# Reading an antibody interface on a GIY-YIG domain protein

The starting design is an antibody Fv, with VH and VL domains, set against a GIY-YIG catalytic domain-containing protein from Frankiaceae. Every structure and outcome here comes from prediction, and none has been measured.

Target: MADPEGAETLTEEVCRVLRAAPVPAASLVGPQALSVPGGPGLYAWWATPGVLPGVPAAAHPSMSLGLLYVGIAGTSLRQRIVRQHLAANTGSSTFRFTLASHLLAEGGLTPFRKGGKVLLPPAQLAWLRHWQVSYLHVSWVARPDPAEVEAAVIAAMEPPLNGDDNANHPYRQRLRELRAAFRLRADGGGAIGTTP

Starting design: VH: EVQLVQSGAEVKKPGSSVKVSCKASGGNFSDYEYSWVRQAPGQGLEWMGGYFPKGDIINYAQKFQGRVTITADESTSTAYMELSSLRSEDTAVYYCARFAYDDDDSEDYDDLIKDYWGQGTLVTVSS VL: DIQMTQSPSSLSASVGDRVTITCRASQSGPYVYNWYQQKPGKAPKLLIYDASNLQSGVPSRFSGSGSGTDFTLTISSLQPEDFATYYCQQMGPNFWTFGQGTKLEIK

Predicted starting complex, target first:
Amino acid sequence: MADPEGAETLTEEVCRVLRAAPVPAASLVGPQALSVPGGPGLYAWWATPGVLPGVPAAAHPSMSLGLLYVGIAGTSLRQRIVRQHLAANTGSSTFRFTLASHLLAEGGLTPFRKGGKVLLPPAQLAWLRHWQVSYLHVSWVARPDPAEVEAAVIAAMEPPLNGDDNANHPYRQRLRELRAAFRLRADGGGAIGTTP
Amino acid sequence: EVQLVQSGAEVKKPGSSVKVSCKASGGNFSDYEYSWVRQAPGQGLEWMGGYFPKGDIINYAQKFQGRVTITADESTSTAYMELSSLRSEDTAVYYCARFAYDDDDSEDYDDLIKDYWGQGTLVTVSS
Amino acid sequence: DIQMTQSPSSLSASVGDRVTITCRASQSGPYVYNWYQQKPGKAPKLLIYDASNLQSGVPSRFSGSGSGTDFTLTISSLQPEDFATYYCQQMGPNFWTFGQGTKLEIK
């Protein structure tokens, strides 16, 4: 039901804040990572145009960026954004798994399966982090209990890389195909790589 | 404490092969990436290839494709590099190196890579 | 194919001098660029990773900068133990390329 008084809803407020000031991921390396709050909230990842061809990223209203992904941090935005989504292996970050799935050919990536997880070797994690730092922006909104608004924000913003959380998105089938191909590559084993 | 100990110096004839070993201690052998880098006398560093045992992933520099074979024996924590069809210009010191990426619970975002190098193995190719 | 070109190939300097070594990649991309120090008879050692991040234990007189295709290593006040050969390196996901090296000698 719409707000009968015409005031901005919580969902609208969160979406507005997530769009207000995305910062380059490069600005979150080193001591400037402390500028990300240590408490809970929501975040969004944005890409410069052309770096993920075929992804239908909704245009930012005033910056040359396209929306990729919306997520929450139940405990720490800083831990989620800076550690998990910029450093963790693909088994611990759905966002990095999804990026790697799209970048399989560009990066010459060779995922492998270990202990039920699909992972990248260390040099490829470093490559992926540098790709993110080079081409991505991030925005956030600090607030308690971000899970309460997550589904509504994802439905409103329609980020193409939020698989199951955005079930009606037209990109969902392609996203599933790319993720499946990434897993299949891992199950095909240790193909011999080539030099660039 | 991490150590990479390489096999001793070798003198080889042209046309033969050499296999250099690199025994690693410290940590779980299969968790790290191992690279082979050579340096001819008075020359720069030249990457030959790399191996990631956990994923069984091998990459070779194009210059050495077809002549170099990188393997490992996890039971002895030892990486190997074999170079075939040796020529005099293959005279060099051959290094193994281990690279560790700190991707778990560290709060120090400046310290993402830790490198460890073997002592080097001189291979001399002469008639 | 990435090629890494260092400048200069050799350099003479005095203790206390400010020294700058440059490295150019043949093409741009989202790659990690590192700097190594190597003393005679020793293995190389990582000095700076990802353009500007000093390894633990590296003196603060060393700094790195750059982006795109152009990268710089600076020693702000040269010390006797800094006379060595320096290498830049492009670290790709499946391939590394070293620059040809810069030999730093006592003037």
């Amino acid at each position: 039901m719409a707000d009968p008084e015409g005031a901005e809803t919580l969902t609208e407020e969160v979406c507005r804040v997530l769009r207000a000031a995305p910062v380059p991921a490069a600005s979150l390396v080193g001591p400037q990572a402390l500028s990300v709050p240590g408490g809970p909230g929501l975040y969004a990842w944005w890409a410069t145009p052309g770096v993920l061809p075929g992804v239908p990223a909704a245009a930012h209203p005033s910056m040359s960026l396209g929306l990729l992904y919306v997520g929450i941090a139940g405990t720490s935005l800083r831990q989620r954004i800076v550690r998990q989504h910029l450093a963790a292996n693909t088994g611990s970050s759905t966002f990095r798994f999804t990026l790697a799935s799209h970048l399989l050919a560009e990066g010459g990536l060779t995922p492998f399966r270990k202990g039920g997880k699909v992972l990248l070797p260390p040099a490829q994690l470093a490559w992926l982090r540098h790709w993110q730092v080079s081409y991505l922006h991030v925005s956030w909104v600090a607030r308690p209990d971000p899970a309460e608004v997550e589904a509504a924000v994802i439905a409103a913003m329609e980020p193409p890389l939020n698989g199951d959380d955005n079930a009606n998105h037209p990109y969902r089938q392609r996203l599933r195909e790319l993720r499946a191909a990434f897993r299949l590559r891992a199950d095909g084993g240790g193909a011999i790589g080539t030099t660039p | 404490e991490v150590q990479l100990v390489q096999s001793g110096a070798e003198v080889k004839k042209p046309g033969s092969s050499v296999k250099v070993s690199c025994k690693a201690s410290g940590g779980n052998f299969s968790d790290y990436e191992y690279s082979w880098v050579r340096q001819a006398p008075g020359q720069g560093l030249e990457w030959m290839g790399g191996y990631f045992p956990k994923g069984d992933i091998i990459n070779y520099a194009q210059k050495f494709q077809g002549r170099v074979t990188i393997t490992a024996d996890e039971s002895t924590s030892t990486a190997y590099m074999e170079l075939s069809s040796l020529r005099s210009e293959d005279t060099a010191v051959y290094y193994c190196a281990r690279f560790a990426y700190d991707d778990d619970d560290s709060e120090d975002y400046d310290d993402l890579i830790k490198d460890y190098w073997g002592q080097g193995t001189l291979v001399t190719v002469s008639s | 194919d990435i090629q890494m070109t260092q400048s200069p190939s050799s350099l003479s300097a005095s203790v206390g001098d400010r020294v700058t070594i440059t490295c150019r990649a043949s093409q741009s991309g989202p790659y990690v660029y590192n700097w190594y120090q190597q003393k005679p008879g020793k293995a190389p050692k990582l000095l700076i990773y990802d353009a500007s991040n000093l390894q633990s234990g590296v003196p603060s007189r060393f700094s790195g900068s750059g982006s795109g295709t152009d990268f710089t290593l600076t020693i702000s006040s040269l010390q006797p133990e800094d006379f060595a050969t320096y290498y830049c390196q492009q670290m790709g996901p499946n391939f590394w390329t070293f620059g040809q090296g810069t030999k730093l000698e006592i003037k």

Numbering runs sequentially along each chain and follows no antibody scheme. Binder residues carry VH or VL, and all others belong to the target.

The Fv sits along a helical stretch running from P122 to W131. CDR-H1 and CDR-H3 meet its beginning, while CDR-L1 lies against W127 and H130. CDR-H2 covers P121 and the strand residues F112 and K114, and CDR-L3 reaches G107, G108 and Q124. Each variant is built on the running best and compared with it.

## The VH loops and the target's helices

What does VH E33L do? It ranks far worse, and no reliable pose emerges. VH E33, in CDR-H1, rests on A123 and hydrogen bonds to its backbone. Leucine's side chain cannot make that bond, which suggests this spot needs a polar partner.

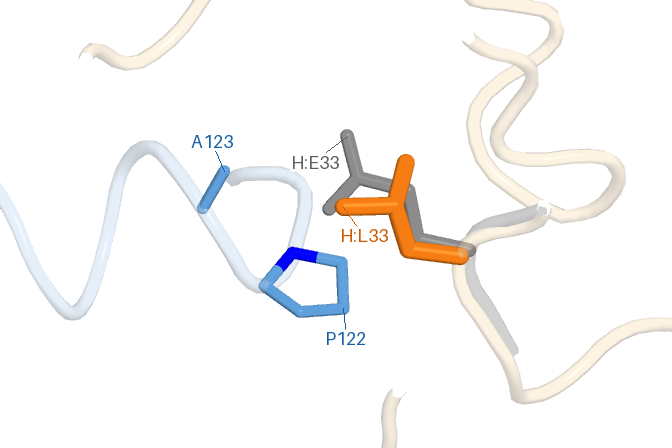
VH E33L is laid onto the earlier pose beside P122 and A123, with the old side chain gray, the new one orange and target residues blue. Each close-up shows one of several predicted models, with close polar atoms joined by dashes; some don't hold up in repeat predictions, and the text doesn't count them.

How does VH N59S + VH Y109W fare? Predicted affinity falls sharply, and the Fv cannot be placed with confidence. VH N59 in CDR-H2 only grazes G193 and T194, and VH Y109 in CDR-H3 only grazes G30, A33 and V82. Such faint contacts do not explain the loss, and neither swap can be blamed alone.

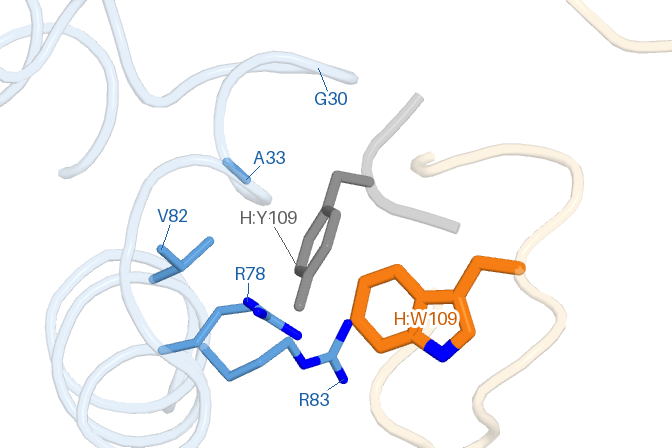
VH Y109W is laid onto the earlier pose near G30, A33, V82 and R83.

What follows from VH E107A? The variant is a better predicted binder and becomes the running best. This CDR-H3 position hardly meets R83 with either side chain, but the pose shifts. VH Y101 leaves A123, gaining a hydrogen bond to the A87 backbone and packing on L125. VH D103 settles against A88, while VL P30 loses its packing on H130. Trimming a glutamate from this very acidic loop may let it seat more comfortably.

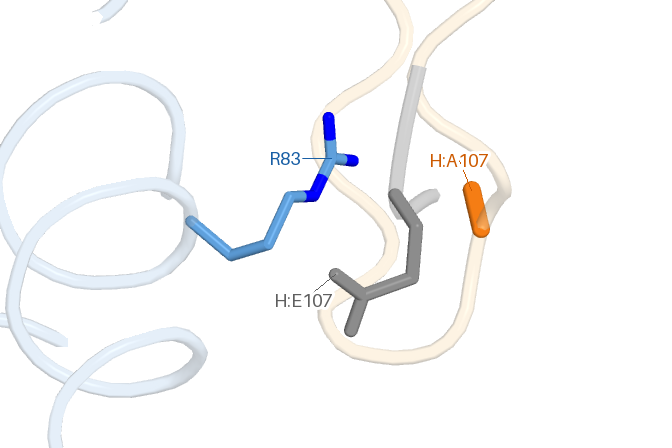
VH E107A is shown near R83, with the old binder laid onto the new pose.

Where does VH Y101F + VH L112P rank? It ranks far worse, with no dependable pose. Both positions are in CDR-H3. VH Y101 lies against A87, P122, L125 and A126, and hydrogen bonds to the A87 backbone and the target's R96. VH L112 leans on R129. Phenylalanine lacks tyrosine's hydroxyl, and proline constrains the backbone, so either could be responsible.

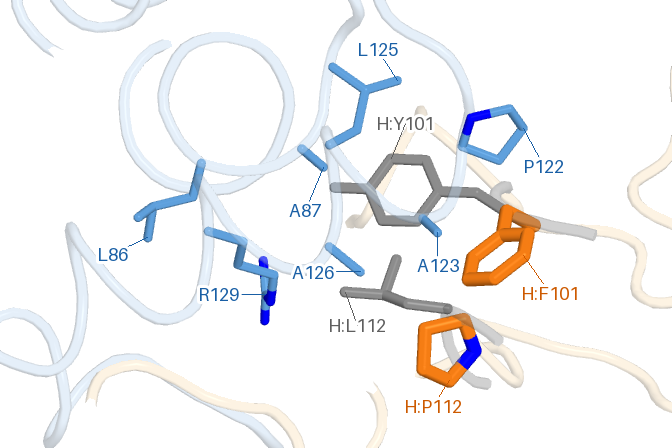
VH Y101F + VH L112P is shown with A87, P122, L125, A126 and R129.

## CDR-H2 and the base of CDR-H3

What happens with VH K54L? Predicted affinity falls. Leucine lies against F112 and K114, just as lysine does. VH D31 even gains a salt bridge to K114, and VH S106 a backbone hydrogen bond to R83. These contacts leave the decline unexplained, and show that added bonds need not improve a ranking.

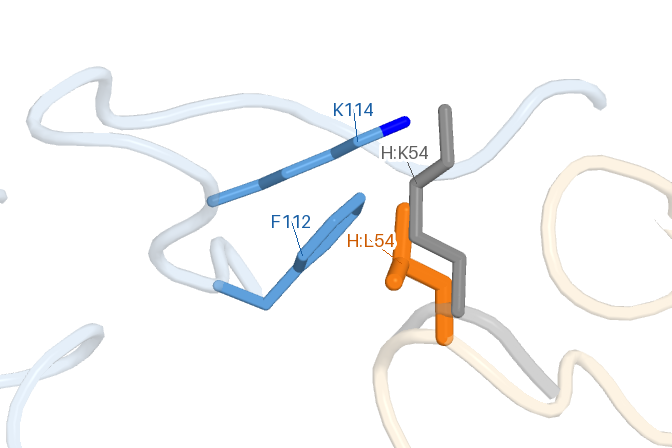
VH K54L is shown against F112 and K114.

How does VH N59D compare? It is a much poorer predicted binder. Asparagine brushes T195 in the target's tail, whereas aspartate keeps no consistent contact. Across the Fv, VL N94 loses its hydrogen bond to the G108 backbone. Replacing a neutral amide with a charge may disturb the way CDR-H2 and CDR-L3 sit together.

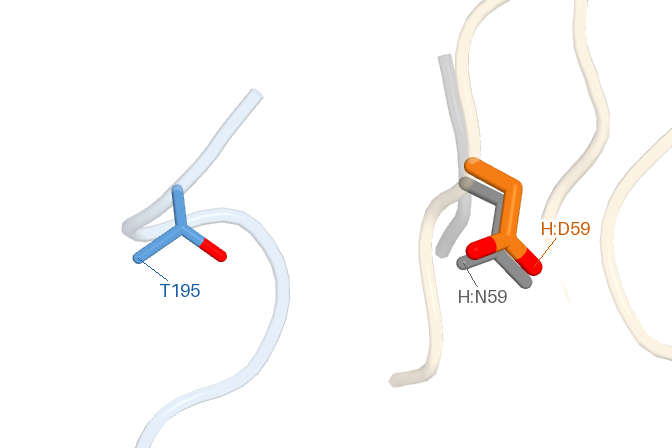
VH N59D is shown near T195.

What is the effect of VH F99I? The variant ranks far worse and has no trustworthy pose. VH F99, at the base of CDR-H3, makes no lasting target contact in the running best. Its role may be to support the loop, which isoleucine, branching close to the backbone, could do poorly.

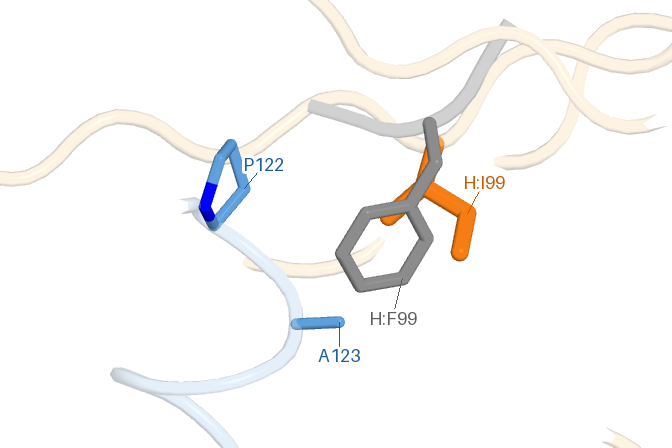
VH F99I is shown near P122 and A123.

And VH F99L? Predicted affinity again drops steeply, leaving the pose uncertain. Leucine branches farther out than isoleucine, so the position of the branch cannot be the whole explanation. Both side chains are hydrophobic, but may lack the reach or shape to fill phenylalanine's space.

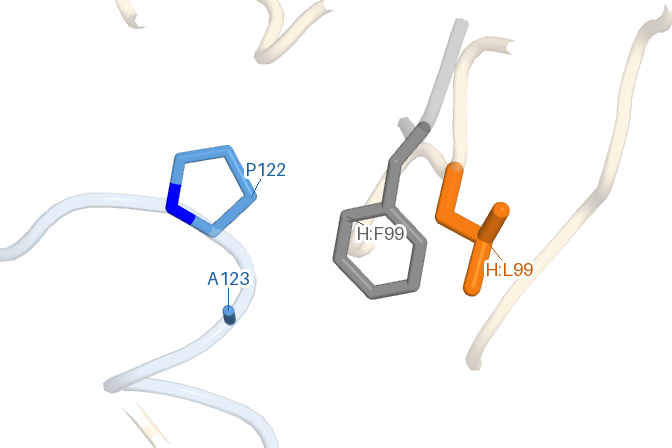
VH F99L is shown near P122 and A123.

What does VH N59L bring? It too is a much poorer predicted binder, without a settled pose. Leucine is close to asparagine in size but cannot hydrogen bond through its side chain. Serine, aspartate and leucine have all appeared in failing variants, which suggests the amide has a structural role that its light touch on T195 does not reveal.

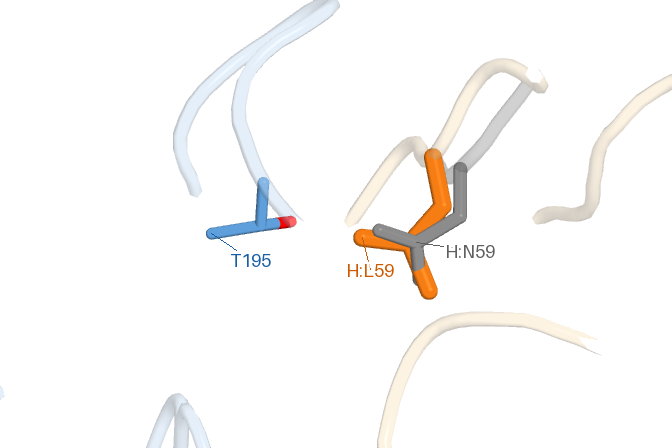
VH N59L is shown near T195.

## The helix between VH and VL

What comes of VH E33A + VL Y31R? It ranks far worse, and no convincing pose is found. VH E33 packs on P122 and bonds to the A123 backbone, while VL Y31 in CDR-L1 makes a backbone hydrogen bond to H130. Losing the glutamate fits the VH E33L result, although the new arginine could also contribute.

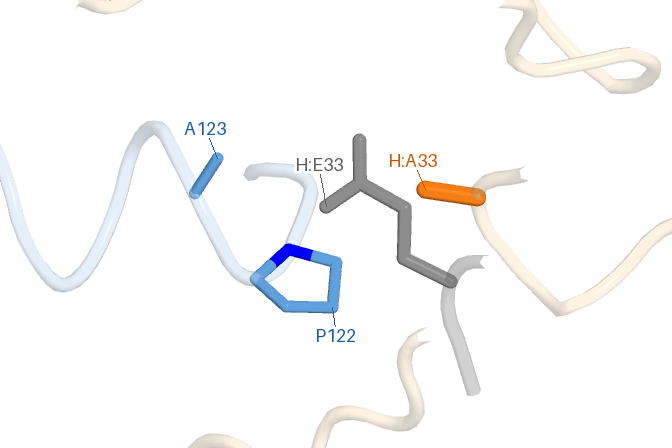
VH E33A is shown beside P122 and A123.

How does VH K54L + VL V32I fare? Predicted affinity rises, and both swaps enter the running best. VH L54 keeps the contacts with F112 and K114. In CDR-L1, VL I32 lies on A126 and H130 as valine did, while elsewhere VH D103 lets go of A88 and N89. Since VH K54L alone ranks worse on the same background, the gain probably comes from VL V32I or from the pairing. Isoleucine's extra carbon may fit the helix more snugly.

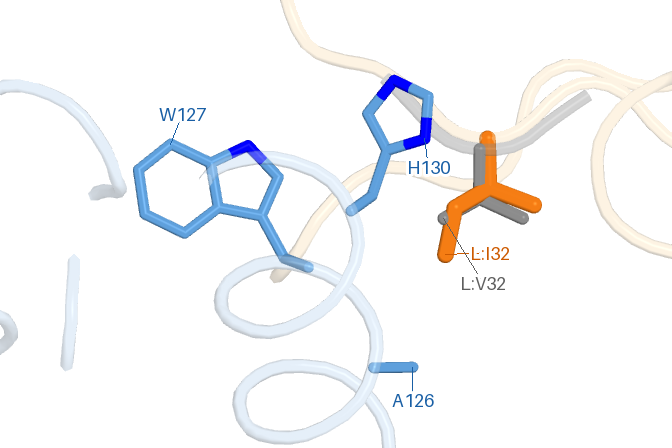
VL V32I is shown with A126, W127 and H130.

What does VL W96R change? The variant ranks better and takes over as the running best. Tryptophan at this CDR-L3 position has no stable target contact, and arginine only just reaches A123. That hardly accounts for the gain. A flexible, positive side chain may suit the junction of VH and VL, close to the acidic VH loops.

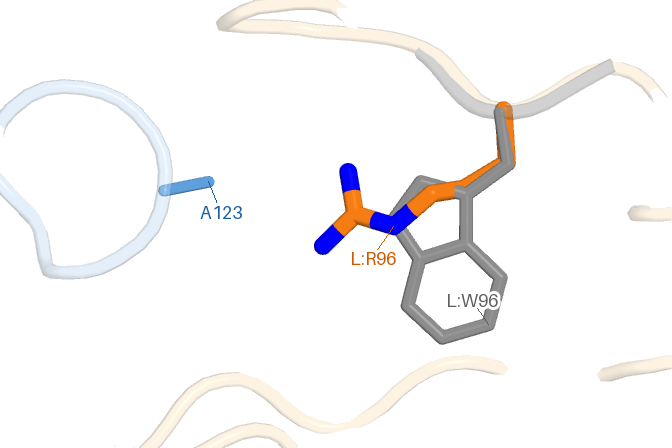
VL W96R is shown near A123.

What happens with VL P30Y? It is a poorer predicted binder. Proline in CDR-L1 nestles against W127, W131 and Y135. Tyrosine keeps the backbone hydrogen bond to W127 but packs only on Y135, and VH I57 loses contact with T110. The larger ring seems to fit this aromatic patch less well.

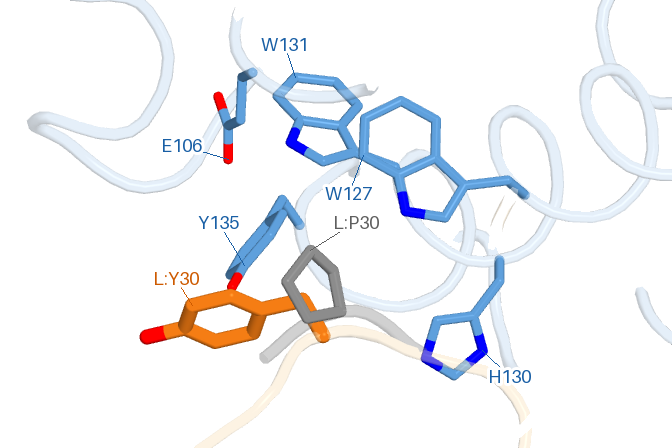
VL P30Y is shown with W127, H130, W131 and Y135.

Where does VH F99M + VL G92D land? It ranks about the same, so the running best stays. By now VH F99 packs on P122 and A123, and methionine does likewise. VL position 92, in CDR-L3, skims A123 before and after. Flexible, unbranched methionine may fill the space that leucine and isoleucine could not, though the changed background and second swap blur that comparison.

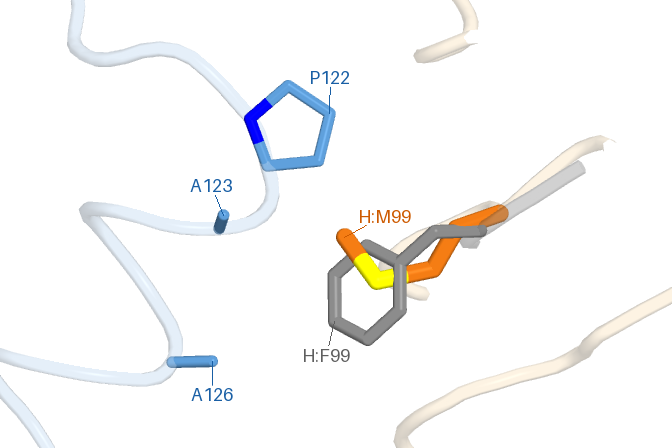
VH F99M is shown with P122, A123 and A126.

## Around the rim

What is the effect of VH G55I? Predicted affinity is essentially unchanged, and the swap is not kept. Isoleucine in CDR-H2 packs on F112, which glycine scarcely reaches. VH D31 gains a salt bridge to K114 and VH D103 regains N89, but VH I57 loses P121. The gains and the loss may offset each other.

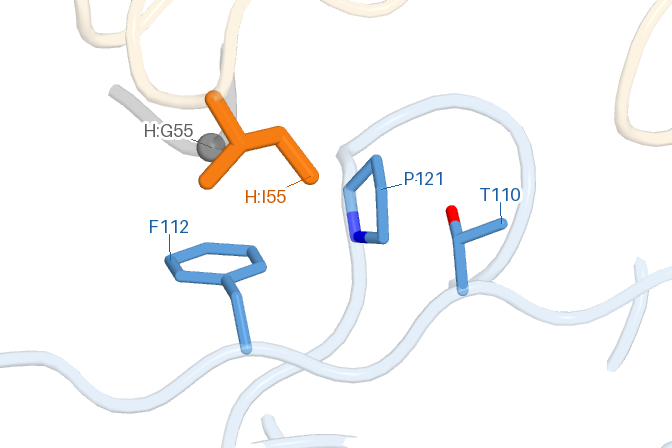
VH G55I is shown with T110, F112 and P121.

How does VH D105T + VL P30L compare? It ranks level with the running best and is not carried forward. In CDR-H3, aspartate brushes Q79 and R83, and threonine only R83. VL L30 keeps the backbone bond to W127 and contacts with W131 and Y135, trading packing on W127 for H130. VH Y109 also picks up P31. Leucine appears to suit the aromatic patch better than tyrosine, though it is not tested alone.

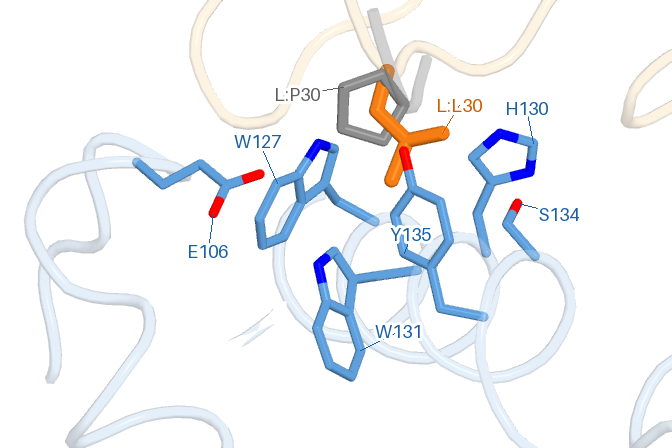
VL P30L is shown with W127, H130, W131 and Y135.

What does VH D31M do? Predicted affinity holds roughly steady, and the running best stands. Both side chains at this CDR-H1 position merely graze K114 and P122, so the charge seems to matter little here.

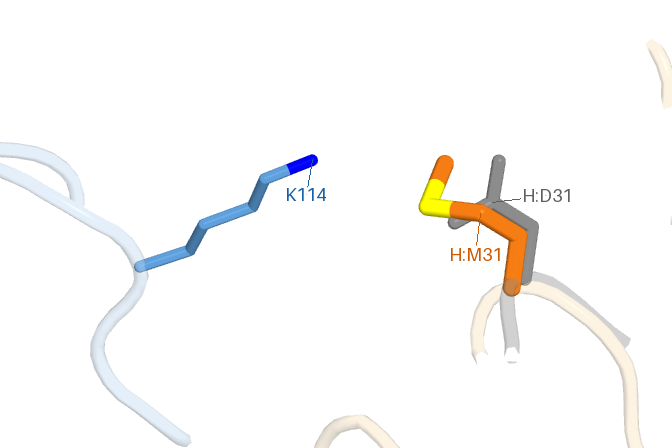
VH D31M is shown near K114.

## What the target asks of a binder

The overall best carries VH K54L + VH E107A + VL V32I + VL W96R. It ranks far better than the start, and its interface is predicted with confidence.

Final design: VH: EVQLVQSGAEVKKPGSSVKVSCKASGGNFSDYEYSWVRQAPGQGLEWMGGYFPLGDIINYAQKFQGRVTITADESTSTAYMELSSLRSEDTAVYYCARFAYDDDDSADYDDLIKDYWGQGTLVTVSS VL: DIQMTQSPSSLSASVGDRVTITCRASQSGPYIYNWYQQKPGKAPKLLIYDASNLQSGVPSRFSGSGSGTDFTLTISSLQPEDFATYYCQQMGPNFRTFGQGTKLEIK

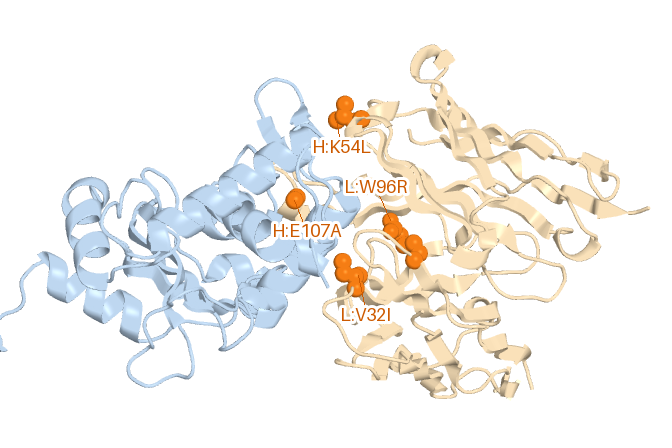
The final complex is shown with the target pale blue, the binder pale orange and the side chains that differ from the start as orange spheres.

The predictions favor a binder that covers the P122 to W131 helix with close packing and well-placed hydrogen bonds. At its beginning, they favor glutamate at VH 33 for the A123 backbone, and phenylalanine or perhaps methionine at VH 99. VH Y101 links this helix to A87 and VH L112 meets R129, and both are best kept, although they are only tested together.

Farther along, the favored choices are isoleucine at VL 32 against A126 and H130, and proline or possibly leucine at VL 30 against the aromatic patch. VL Y31 and VL D50 bond to H130, and VL P93 and VL N94 hold the region around G108 and Q124. VH F52, VH L54 and VH I57 provide hydrophobic cover around F112 and P121. Of these supporting residues, most go untested, and VH L54 is favored only alongside VL I32.

Positions with little target contact matter too. The predictions favor alanine at VH 107, arginine at VL 96 and the original asparagine at VH 59. They argue against a nonpolar residue at VH 33, leucine or isoleucine at VH 99, and tyrosine at VL 30, while added hydrophobic bulk at VH 31 or VH 55 brings no clear gain.